# Side-chain replacements in a minibinder against a TetR-type protein

The target was an HTH tetR-type domain-containing protein from Erythrobacteraceae, possibly one domain of it: MAVTERLLIAKGGTVSTREIAEAAGIAEGTIFRVFPTKDAIIDAIFADAFDQEAARAELAEIDCGSDLETCLIQLVTSLQRRIQRVLALITAVGFHQPSGTDKEKFQEQRQLGYDSVAALLRPHAARLRIAPEDAARHLHGLVLAMTHPMLTDRPIGDPAAIVDLALNGIAQRPSEPETRGS

The starting binder had 64 residues: PNKYQLIYEYAKAMFQGNDEAKEEALEEYIEVLREEEGPDDSDEELEEILLEAAEDALFYILNT

Predicted complex (target, then binder):
């Protein structure tokens, strides 16, 4: 699937099932046994891209035990990568609704994702002005607003720049010494 | 543009309040769908289908 996704993003929706088979190193007939159409392949890629359980598993690999800035950069990187993957797919082939999960279940999984982010932030709670649970929700909103072209014509591609805005706001400081581990 | 791209364009236009882009996406969606599914659905039925699909698209995109 990763090879197929890269091909779709590079060539768009005009890629054929034959080209997909060639890139994956398998016979086209083998693809048809699992996926009767190109749309079925694309639908499966969208289902994977919106898989909230996989998203939470990625968060579990983040080591937030160091400093807050490093923790936030890893969190923003993970969130932004998922948003950018979906955007790249939509740009290449349009929006295919994820199959196999209704909206209620999806929203429940989304809430578990917020809980996971809050748990990662909790060791840093003394450095936060708001509860980790609220910070998790606001962080997701900030990353979405700063990344997605529906929400901004000035997207920020660098996770560290997003974290700097989240920690320090938009106002210039009179003097800011260069430090490690802010 | 295929029907999946038009769903996204309609969703984006709807979210941003761009009535001109929304109407253009709808007109093109009706044309594409009639070619694919034939003439049985009315323009009003196709508009309802597009609106529902666009609302779903916004839900999943904004909850990514």

The site combined a largely hydrophobic helical surface of the target, including F50, I83, I90 and F106, with two loops, one bearing F95 and the other H148, M150 and L151. The target's K103 and R110 added positive charge. The binder presented its first and third helices to this surface.

All structures and outcomes here were computed rather than measured, each effect coming from a comparison of predicted interface scores. Every mutant was made from the best design so far, called the baseline, and judged against it.

## Q5L

The Q5L mutant was level with the baseline by the score. In the binder's first helix, glutamine lay against target G94, and leucine reached V93 as well. The extra nonpolar contact apparently counted for little, and glutamine stayed.

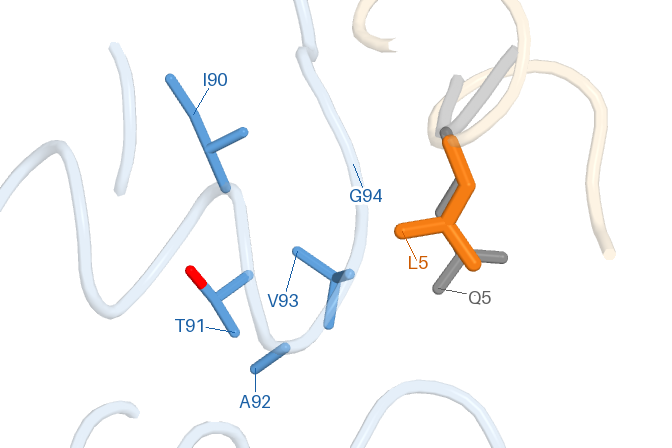
Q5L beside target residues I90 to G94, with the old side chain gray, the new one orange and the target's residues blue. The close-ups each come from a single predicted structure, whose polar contacts are dashed; the text goes by what most predictions agree on, which may be fewer bonds.

## L62M

The calculation was also indifferent to L62M. This third-helix leucine only grazed target H140, L144 and L151, and methionine was just as peripheral, brushing M150 instead of L151. Binder Y60 lost its hydrogen bond to the backbone of target T101 without evident cost. The replacement was not kept.

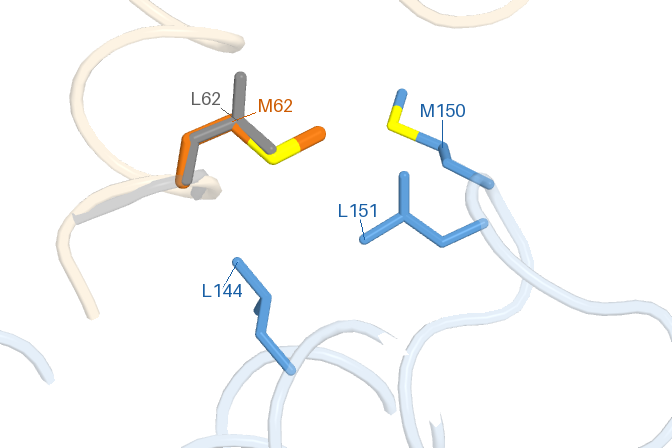
L62M with target L144, M150 and L151.

## Y8L

Y8L was strongly disfavored by the calculation. From the first helix, the tyrosine ring spanned target I90 and M150, whereas leucine reached only I90. A turn away, binder Y4 lost its contacts with target D39 and its backbone hydrogen bond to F95. New contacts at the binder's C-terminal end did not compensate. The long aromatic side chain probably seated the first helix by bridging two parts of the site.

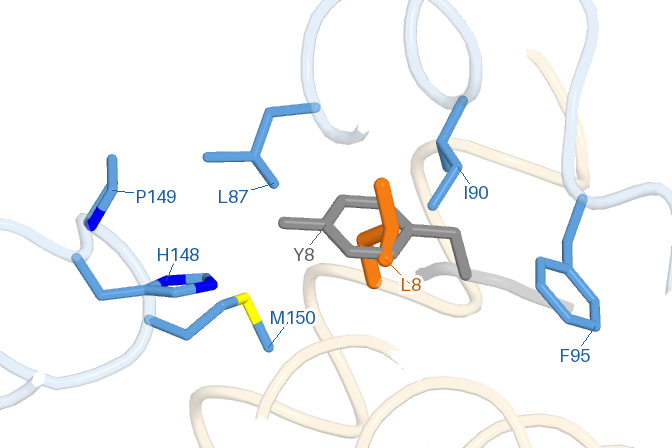
Y8L among target I90, F95, H148 and M150.

## A57L

The A57L mutant was predicted to bind worse. Alanine in the third helix already touched target F95, and leucine found no additional partner. Although binder I7 now met F95, binder F15 and Q16 both lost their hold on target M150. I would infer that the added bulk shifted the binder on the surface.

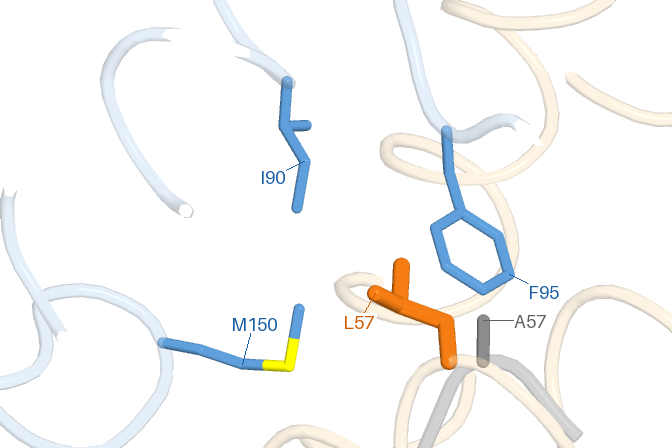
A57L near target I90, F95 and M150.

## T64L

T64L proved superior by the score. At the binder's C-terminus, threonine had touched only target I83; leucine lay against F50, R82, I83 and V86. The backbone of neighboring binder N63 also gained a hydrogen bond to target Q52. A larger, wholly nonpolar side chain plausibly filled a hydrophobic patch that threonine had left mostly uncovered. This mutant became the baseline.

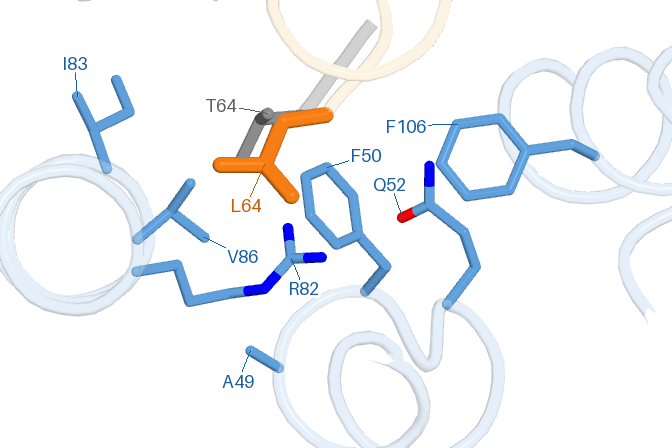
T64L with target F50, R82, I83, V86 and their neighbors.

## F59W

The calculation disfavored F59W. The third-helix phenylalanine rested on target K103 and F106, and tryptophan kept both while adding Q107. However, three other binder contacts disappeared: Q16 and I61 with target M150, and D56's packing against target K103. The wider ring may have been accommodated at its neighbors' expense.

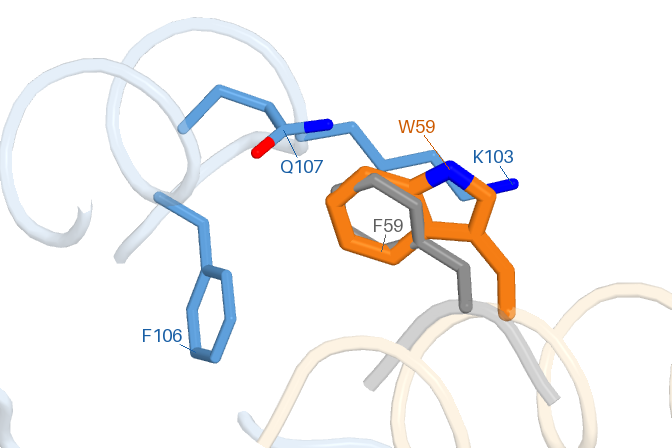
F59W beside target K103, F106 and Q107.

## F59D

Aspartate at the same position, F59D, was inferior by the score. It formed a salt bridge with target K103 but gave up F106, while binder D56, I61 and L64 each lost a contact. An exposed ion pair, which competes with water, seemed a poor exchange for aromatic packing.

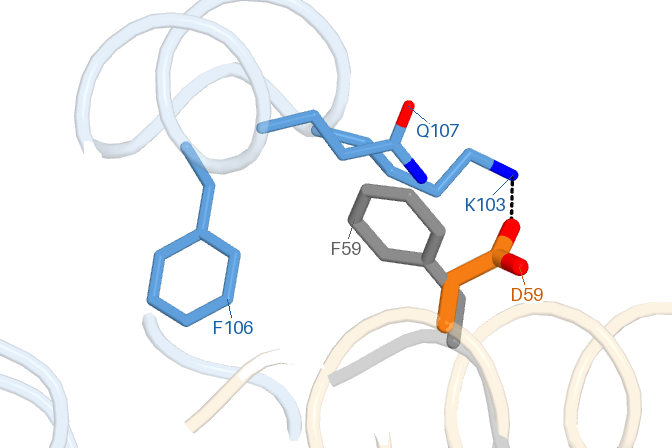
F59D with target K103, F106 and Q107.

## I61V

I61V made no appreciable difference to predicted binding. The third-helix isoleucine touched target I90, F95, H148 and M150. Valine, one carbon shorter, kept only the packing on F95, while its backbone hydrogen-bonded to H148. Other contacts shifted both ways, including a new one between binder L62 and target H148, so gains may have offset losses. Isoleucine was retained.

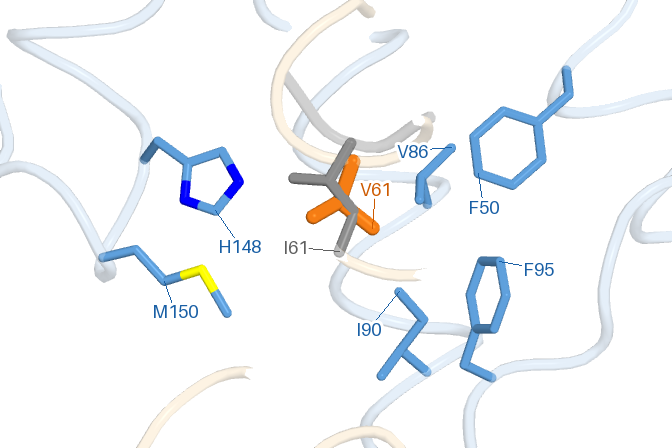
I61V surrounded by target I90, F95, H148 and M150.

## Q5L on the T64L background

Made on this baseline, Q5L again left the score essentially unchanged. As before, leucine added target V93 to glutamine's contact with G94, and it was not carried forward.

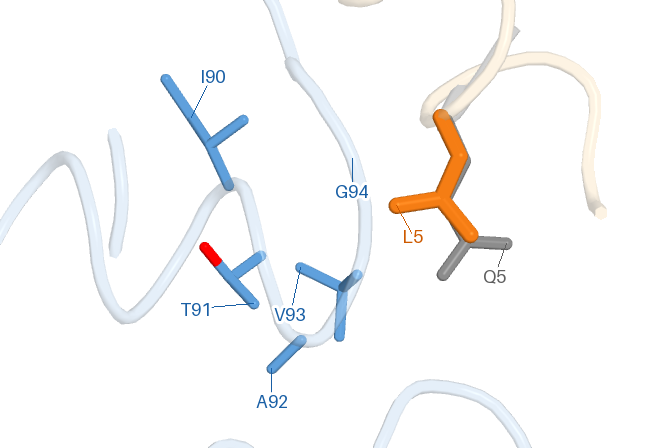
Q5L alongside target V93, G94 and the residues preceding them.

## I61L

Predicted binding was worse with I61L. Leucine kept target I90 and F95 and made a backbone hydrogen bond to H148, but no longer packed against H148 or M150. Binder L64 also lost target R82. Valine had shed these contacts without penalty, so they do not explain the result. Perhaps the position suited the β-branched shape that isoleucine and valine share.

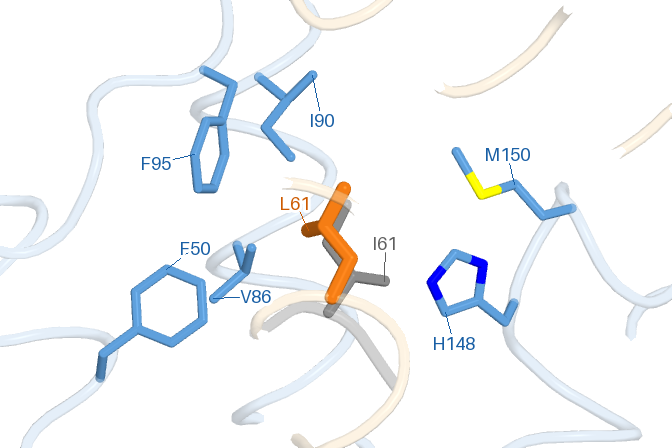
I61L with target V86, I90, F95, H148 and M150.

## Y60A

The Y60A mutant was predicted to bind much worse. This third-helix tyrosine lay against target F50, F95, Q97, P98, K103 and F106, tying the F95 loop to the surrounding helices. Alanine retained only F50 and F95, and binder D56, I61 and L64 lost contacts too. Removing the ring presumably left a cavity in the heart of the interface.

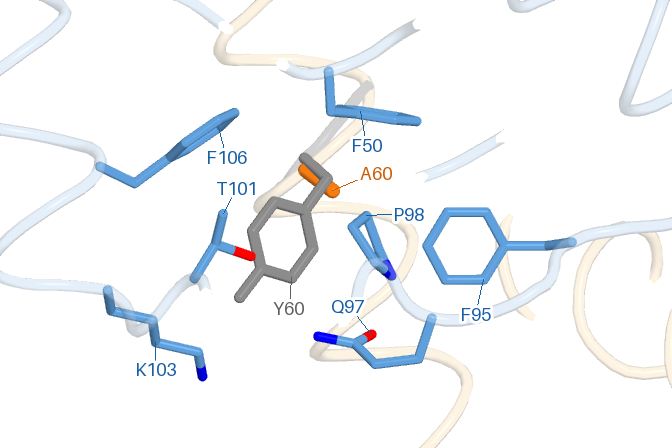
Y60A among target F50, F95, Q97, P98, K103 and F106.

## Y4G

Y4G was favored by the calculation. Near the start of the first helix, tyrosine had hydrogen-bonded to target D39 and packed against G94, F95 and H96. Glycine kept only the backbone-to-backbone hydrogen bond with F95. In return, binder N2, Q5 and Y60 gained hydrogen bonds to the backbone of target V93, T91 and K103, respectively. Glycine usually costs a helix some stability, but here the absence of a side chain may have let the N-terminus settle against the target's main chain. The replacement joined T64L in the baseline.

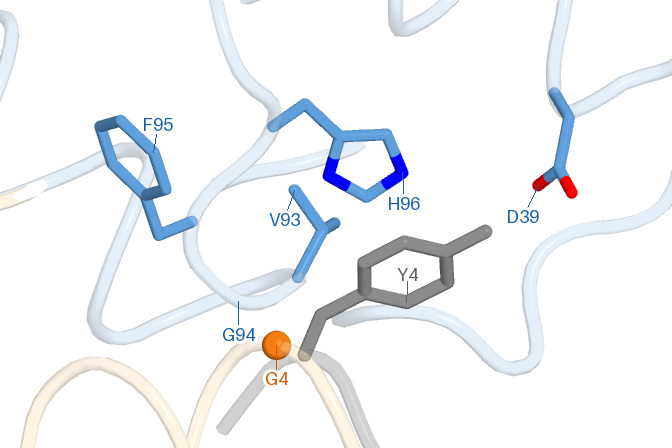
Y4G next to target D39 and V93 to H96.

## F59W on the Y4G+T64L background

F59W was inferior by the score in this setting too. Tryptophan touched just the partners phenylalanine had, target K103 and F106. Binder N63 gained contact with target R110, but binder L64 lost its backbone hydrogen bond to that residue. Binder D56 again stopped packing against target K103, consistent with crowding by the larger ring.

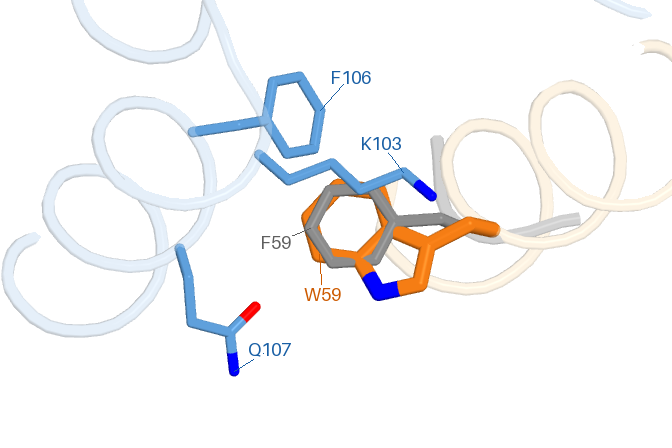
F59W against target K103, F106 and Q107.

## K3H

The calculation disfavored K3H. Neither lysine nor histidine at this first-helix position made a lasting contact with the target, and the contacts offer no explanation.

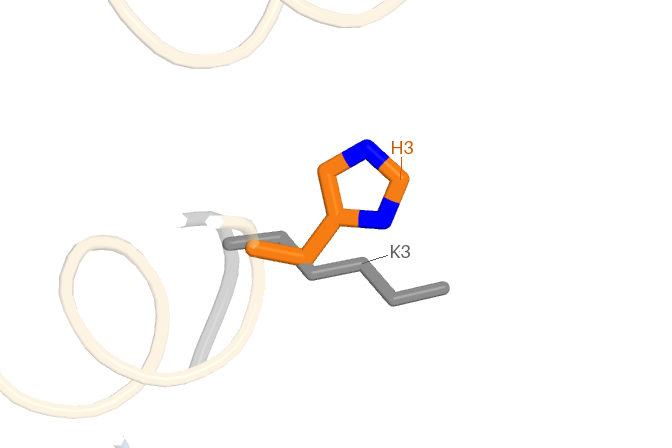
K3H, with no target residue close enough to be drawn.

## Q16H

With Q16H, the binder was predicted to bind worse. Both side chains hydrogen-bonded from the first helix to the backbone of target M150, so the contacts leave the difference unexplained. Flexible glutamine may simply have made that bond with better geometry.

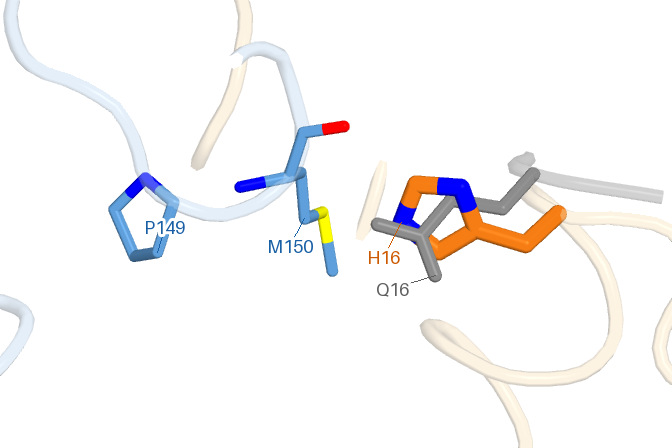
Q16H near target P149 and M150.

## A57I

A57I was inferior to the baseline by the score. Like alanine, isoleucine touched only target F95. Binder Q5 picked up target V93, but binder Y60 lost its hydrogen bond to the target's K103 backbone, and binder I61 lost target I90. Together with A57L, this suggested little room for anything larger than a methyl group.

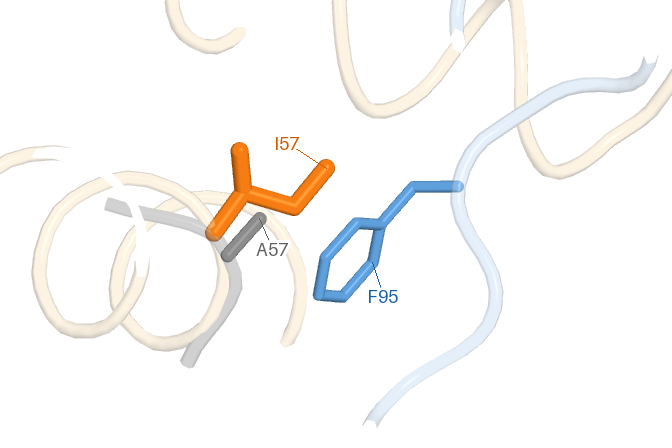
A57I facing target F95.

## F15Y

The calculation neither favored nor disfavored F15Y. Either ring lay against target M150 and L151 from the first helix, and the added hydroxyl found no target partner. A new contact between binder L62 and target L151 brought no evident benefit, so phenylalanine stayed.

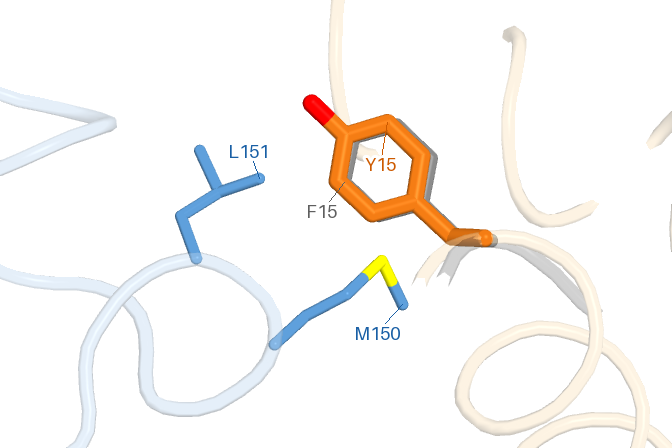
F15Y with target M150 and L151.

## Y60S

Y60S was predicted to bind worse. Serine touched target F50 and P98 and hydrogen-bonded to Q97, but lost F95, F106 and the bond to the K103 backbone. Binder D56 and I61 also lost packing contacts. As with alanine, a small side chain apparently could not stand in for the ring.

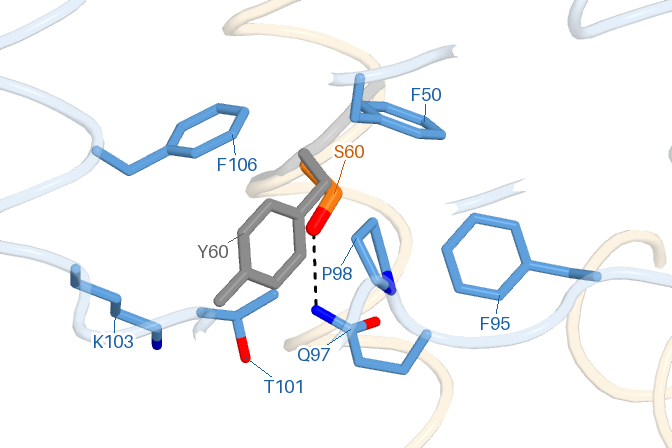
Y60S with target F50, F95, Q97, P98, K103 and F106.

## What the target wants from a binder

The best design overall was Y4G+T64L, which was far superior to the start by the score and had a confidently predicted interface: PNKGQLIYEYAKAMFQGNDEAKEEALEEYIEVLREEEGPDDSDEELEEILLEAAEDALFYILNL

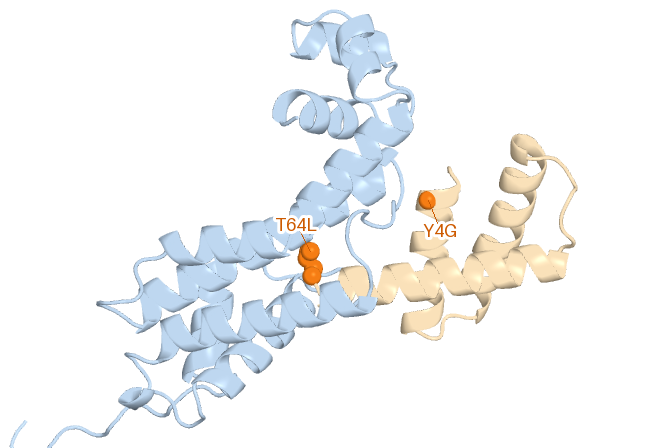
The whole final complex, with the target pale blue, the binder pale orange and the side chains that differ from the start as orange spheres.

The predictions favored an interface anchored by two binder tyrosines: Y8, bridging target I90 and M150, and Y60, between target F50, F106 and the F95 loop. Replacing them with smaller residues produced the largest losses. Around these, the calculation preferred phenylalanine at binder position 59 against target K103 and F106, isoleucine or valine at 61, and leucine at 64 on the patch formed by target F50, I83 and V86.

Near target F95, small residues were favored, with glycine at binder position 4 and alanine at 57. Binder Q16, bonded to the target's M150 backbone, and K3 both fared better than histidine, while positions 5, 15 and 62 tolerated the replacements tried. By these predictions, the things to avoid were shrinking either anchor, adding bulk at 57 or 59, trading the ring at 59 for a negative charge, and putting leucine at 61.